Interviewer: What surface of the target does the binder cover?

Designer: A mostly helical stretch near the N-terminus of a bacterial DUF721 domain-containing protein, with exposed hydrophobic side chains bordered by charged ones. Every structure and outcome here is computed, so binding is a model's prediction rather than a measurement.

Interviewer: The target sequence is: MARQRTSNSFRTIIDVIDKEKEFEKLRVSLQNYNVVEEFEKIFPELKLIAKAVKLEKQVLFLRVENSVWKSELNFQKTLLIEKINKHFNEVVIKSLKFL

The starting binder, a 94-residue minibinder, is: SDDEDEAMERAIKLLLLLLRLVKARMRGIDEEAANEIARLLRRIERVLAKIEEMLRKAKFSEEKREDIEELIKQVRKLVRMLRDELEEYYRANQ

Backbone model:
Amino acid sequence: MARQRTSNSFRTIIDVIDKEKEFEKLRVSLQNYNVVEEFEKIFPELKLIAKAVKLEKQVLFLRVENSVWKSELNFQKTLLIEKINKHFNEVVIKSLKFL
Amino acid sequence: SDDEDEAMERAIKLLLLLLRLVKARMRGIDEEAANEIARLLRRIERVLAKIEEMLRKAKFSEEKREDIEELIKQVRKLVRMLRDELEEYYRANQ
């Protein structure tokens, strides 16, 4: 007879990661990477223009090679920040920096 | 430091994929899912070992070193928890 713990124990591990303070730094790192990975899905129109590189301390770093586009995106950065945070239904970024 | 950042990002990416897999199969882990979890854990462990070696060789500010070490500690604790549960799965389903 299989032990009943296997499914519940994996669920318990997920709950621990989501809730326990001892995993706070890991939880933030996972979310930061998730934001970087999801950038292209949030802004498919920017796929060839900008690439999310990293998120540190609520600053999202975007690589934009074209200086005209860099200026344009910087002008719109409040709208970009709002759309990203709305997508995640929480404040995941507070500012953008362009590389 | 770019190499260390890339290695840590790779470990976090693999862990995110692992957690998504576990969440998708929360009603029950079958053998295929268990084998995939095992493969992801081995990859994560290899990346963590690389990061730890880089920490021994590299010079970081005290603050950055402490941040990386704490993150590694938390990742290793999660990896141990998942590995222990995976071993129990294989034991119970032989």

How do they meet?

Designer: Binder helix 1 lies against target L30, Y33 and N34. Helix 3 runs along target F10, I13, I17, F23 and L26.

Interviewer: What happens with L16→R, L71→F and L78→Q?

Designer: Computed binding drops sharply, and the model cannot place the binder reliably. Originally, L16 touches target L30, Y33 and N34, L71 meets target K25, L26 and S29, and L78 meets target I17 and L26. Polar replacements probably suit these greasy patches poorly, though the three effects are inseparable.

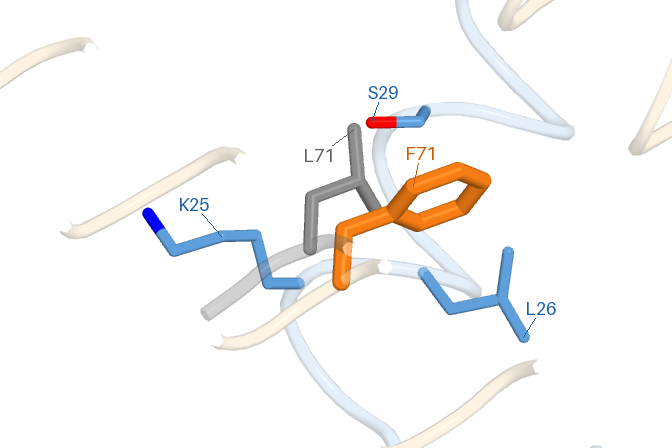
L71→F beside target K25, L26 and S29, with the old side chain gray, the new one orange and target residues blue. Each close-up shows one of several predicted models, with close polar atoms joined by dashes; the text follows the consensus of the predictions, so the two can differ.

Interviewer: And E9→A, D67→E and Q74→R?

Designer: That candidate comes out far behind, with no dependable pose. Binder E9 only grazes the target, but D67 pairs with target K25, and Q74 hydrogen-bonds to the backbone of target E22, K25 and L26. Arginine may be too long to reproduce those bonds.

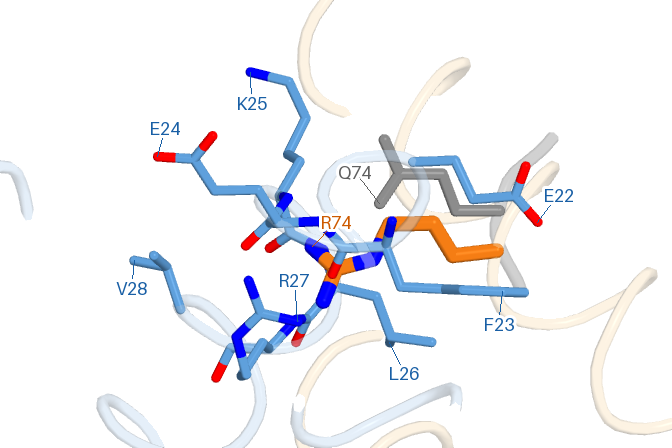
Q74→R beside target residues E22 through V28.

Interviewer: What about M81→R with N93→Q?

Designer: They are predicted to destabilize the complex greatly, leaving its geometry uncertain. Binder N93 has no stable contact, whereas M81 nestles against target I13, V16 and F23. A charge among those hydrophobic residues is the likelier problem.

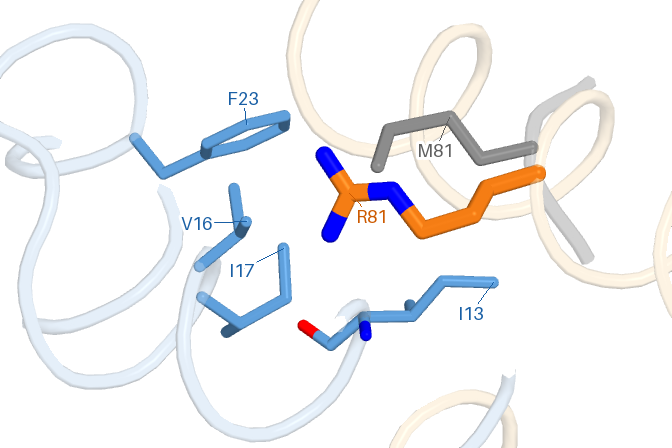
M81→R beside target I13, V16, I17 and F23.

Interviewer: How do R20→Q, V75→R and L82→M fare?

Designer: They are far inferior by the score, and no convincing pose emerges. Glutamine cannot keep binder R20's salt bridge to target E37. Position 75 puts a charge near target L26, and L82's fit against target F10 and I13 may change. Any could contribute.

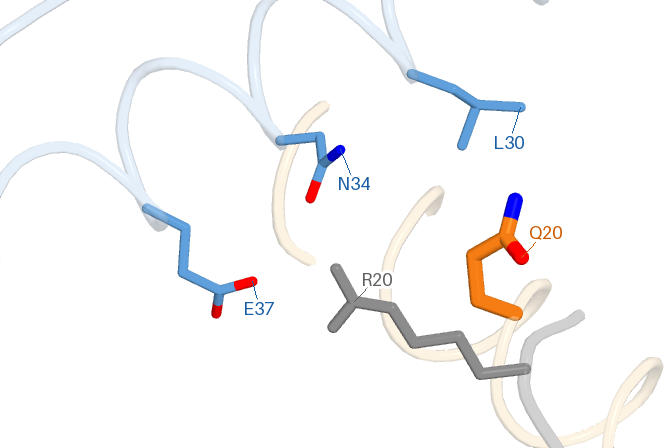
R20→Q beside target L30, N34 and E37.

Interviewer: Suppose we take D67→S and Q74→Y.

Designer: The binder is much less likely to bind, by the model, which finds no trustworthy placement. Serine lacks the charge to pair with target K25, and tyrosine replaces the amide that bonds to the target backbone. Both candidates changing these two positions suffer, so their roles remain entangled.

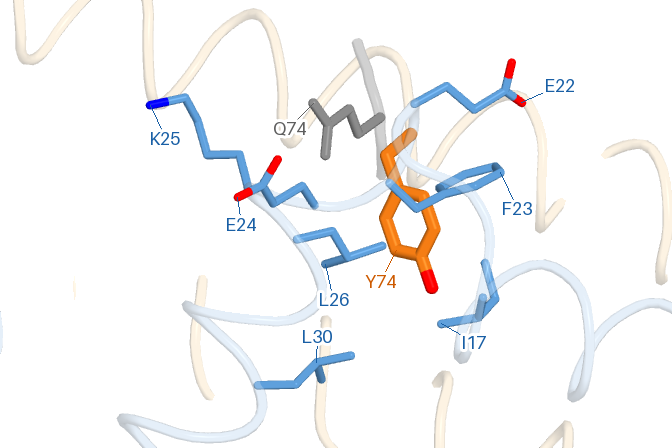
Q74→Y beside target I17, E22 through L26, and L30.

Interviewer: What do E9→Q, L16→F and K73→R do?

Designer: Computed binding goes up, and all three enter the baseline. Binder F16 lies against target S29, L30 and Y33, while Q9 and R73 make no lasting contact. Binder R20 gains a salt bridge to target E38, and K23 one to target D18, although I12 loses its packing. The broader aromatic ring plausibly helps, but it is not tested alone.

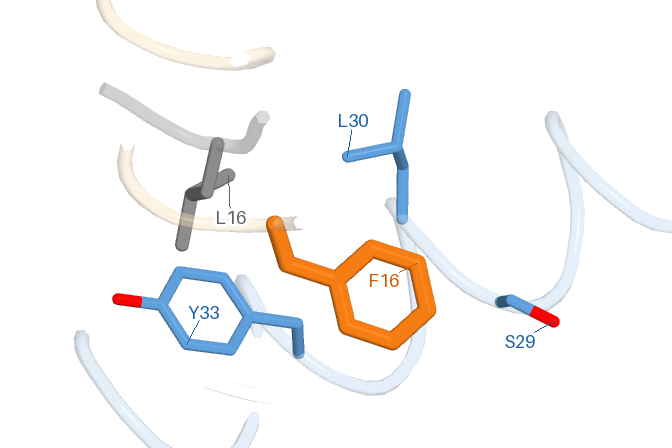
L16→F beside target S29, L30 and Y33.

Interviewer: From there, K13→A, L17→M and K23→L?

Designer: The prediction is essentially level, so the baseline stays. Binder positions 13 and 17 only brush target Y33, before and after. L23 trades the salt bridge with target D18 for glancing contact with target I17 and L30, suggesting that bridge is dispensable.

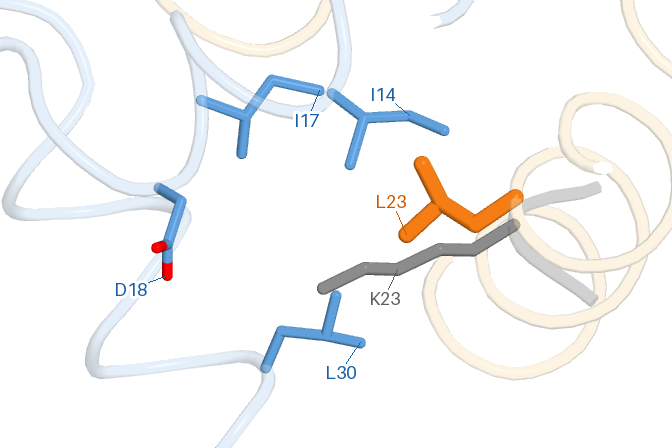
K23→L beside target I14, I17, D18 and L30.

Interviewer: How about I29→L, R43→E and L82→F?

Designer: This candidate falls far behind in the prediction. The binder's loop residue 29 still touches target F10, and position 43 in helix 2 stays off the interface. F82 keeps target I13 but loses F10, so the larger ring may fit that hydrophobic spot badly.

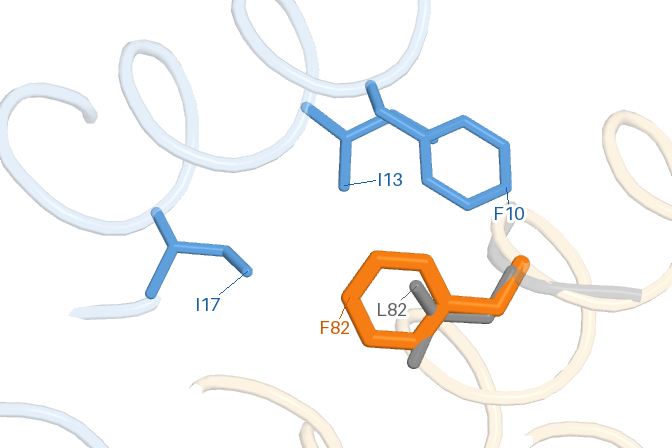
L82→F beside target F10, I13 and I17.

Interviewer: And R20→E, I29→E and E85→R?

Designer: Computed binding hardly moves, and none is kept. Binder E20 gives up the bridge to target E38 but still hydrogen-bonds to target N34. E29 loses target F10, which binder I37 now touches, and R85 still lies on target S9 and F10. Charge reversal seems tolerable at 20 and 85.

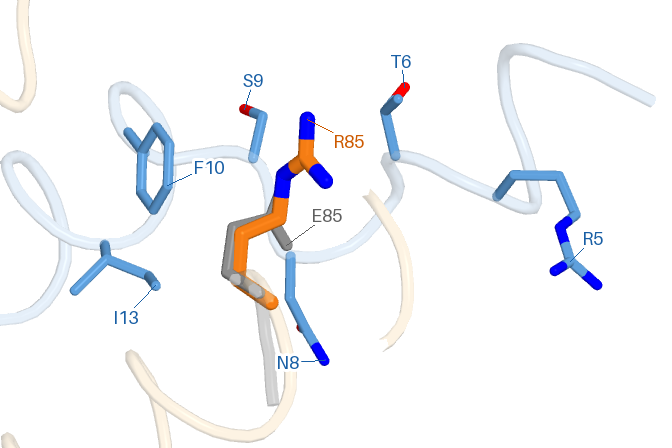
E85→R beside target R5, T6, N8, S9, F10 and I13.

Interviewer: What comes of E70→W, K77→R and L82→T?

Designer: A large predicted destabilization, with no reliable pose. In the baseline, E70 rests on target K25 and K77 pairs with target E22. Arginine preserves that charge, so the bulky tryptophan, or a small polar threonine facing target F10 and I13, looks more suspect.

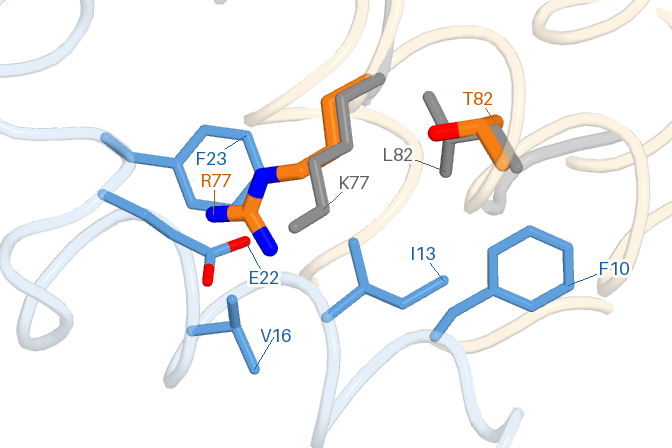
K77→R and L82→T beside target F10, I13, V16, E22 and F23.

Interviewer: What about K77→R with K23→N and E63→D instead?

Designer: That ties with the baseline by the score and is set aside. Binder R77 keeps the bridge to target E22 and the contact with target F23, so arginine appears acceptable. The pose shifts, N23 hydrogen-bonds to target R11 instead of pairing with D18, and position 63 loses a faint contact with target K57.

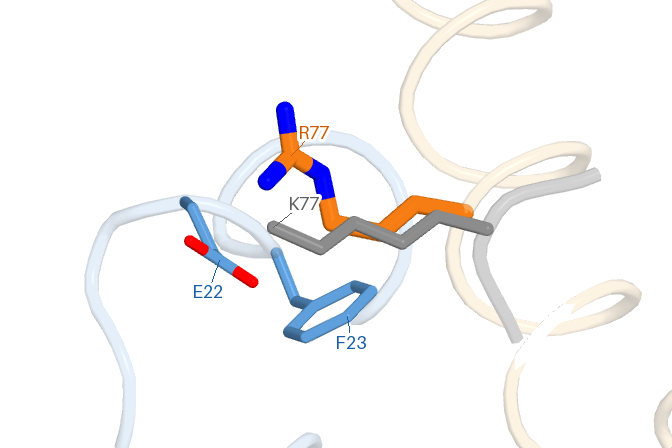
K77→R beside target E22 and F23.

Interviewer: And L71→V with E85→I?

Designer: The pair is about as likely to bind, by the model, so the baseline holds. The shorter V71 loses target L26 and only skims K25 and S29. In a shifted pose, I85 keeps target S9, F10 and I13 and adds T6. Loss and gain may cancel.

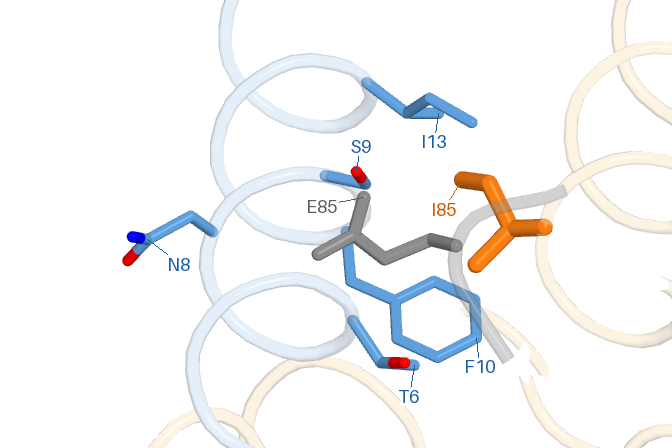
E85→I beside target T6, N8, S9, F10 and I13.

Interviewer: How do F16→N and M81→I compare?

Designer: Computed binding goes down steeply. The binder shifts, with N16 keeping target Y33 but losing S29 and L30, and I81 keeping target I13 but losing F23. Both helices give up hydrophobic contact, which probably explains the drop.

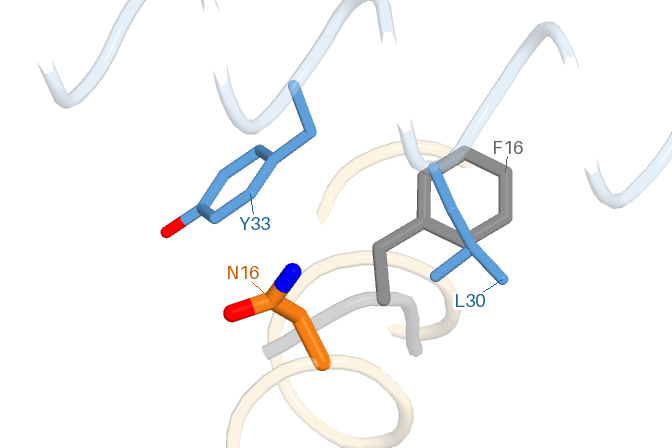
F16→N beside target L30 and Y33.

Interviewer: What of R20→H, L82→M and E88→R?

Designer: They come out behind in the prediction. Binder H20 loses target N34 and E38, and R88 makes no stable contact. M82 keeps target I13 but loses F10, as phenylalanine does, hinting that leucine's shape matters.

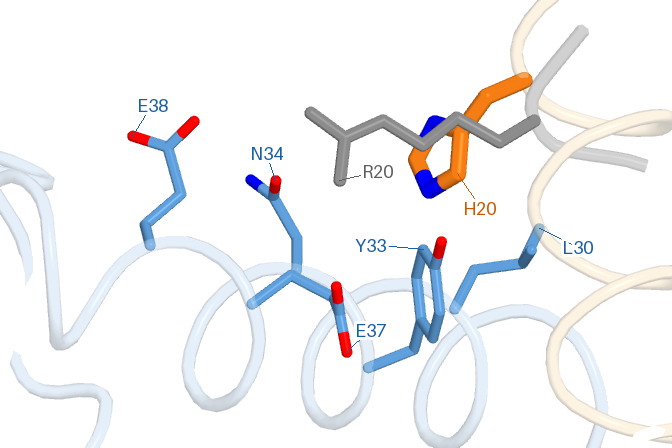
R20→H beside target L30, Y33, N34, E37 and E38.

Interviewer: And L19→E, L71→V and E85→L?

Designer: The candidate is greatly inferior by the score, with its placement unresolved. V71 and a hydrophobic residue at 85 are tolerated earlier, so suspicion falls on E19. Binder L19 only lightly touches target L26 and L30, but a charge beside them could be costly.

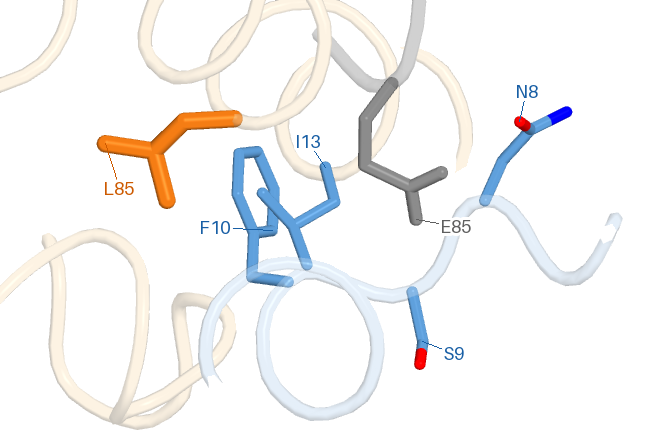
E85→L beside target N8, S9, F10 and I13.

Interviewer: What happens with M26→Q, I29→F and L78→A?

Designer: Binding becomes far less likely, by the model, and no pose is dependable. In the baseline, loop residue M26 covers target F10, I13 and I14, I29 touches target F10, and L78 meets target I17. Glutamine and alanine probably weaken that hydrophobic cover, and phenylalanine may crowd it.

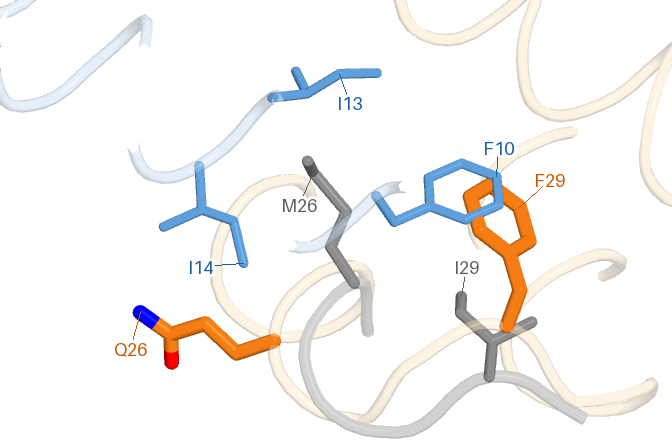
M26→Q and I29→F beside target F10, I13 and I14.

Interviewer: And I72→A with E88→R?

Designer: They are predicted to stabilize the complex, and both are kept. Neither helix 3 position holds a target contact, before or after. The pose shifts: binder I12 regains target S29 and L30, F16 exchanges target S29 for N34, and R20 loses its polar contacts. These contacts don't clearly explain the gain.

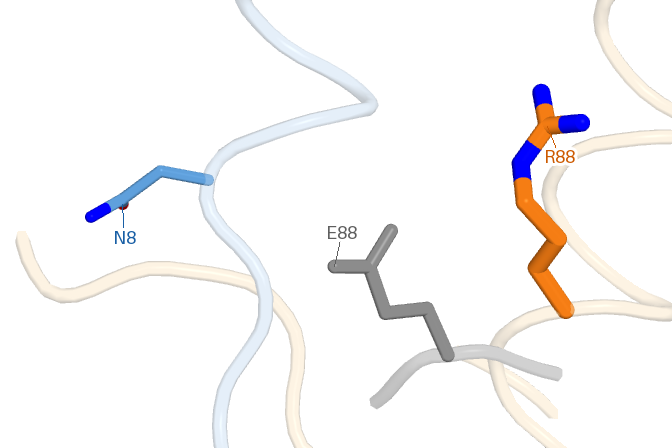
E88→R beside target N8.

Interviewer: Which design is best overall?

Designer: That one, carrying E9→Q, L16→F, I72→A, K73→R and E88→R. It comes out ahead of the start, with a confidently predicted interface.

Its sequence is: SDDEDEAMQRAIKLLFLLLRLVKARMRGIDEEAANEIARLLRRIERVLAKIEEMLRKAKFSEEKREDIEELARQVRKLVRMLRDELERYYRANQ

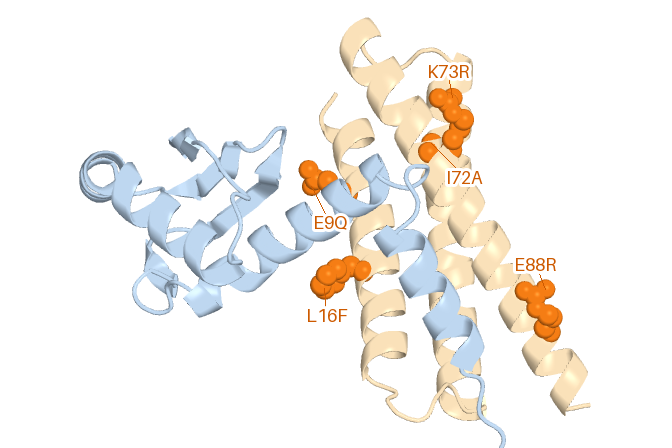
The final complex, with the target pale blue, the binder pale orange and side chains differing from the start as orange spheres.

Interviewer: So what does this target want from a binder?

Designer: The predictions favor continuous hydrophobic cover, though mutations come in groups, so individual roles are inferred. On helix 1, that means phenylalanine or leucine at 16 against target L30 and Y33, with L19 nearby. On helix 3, it means L78 against target I17 and L26, M81 reaching target F23, and L82 against target F10 and I13.

At the polar edge, they favor keeping Q74 on the target backbone, D67 beside target K25, and a positive residue at 77 for target E22. Binder positions 20, 23 and 85 look more forgiving. Avoid polar or charged side chains at 16, 19, 78 and 81, and even hydrophobic substitutes at 81 or 82 that give up target F23 or F10.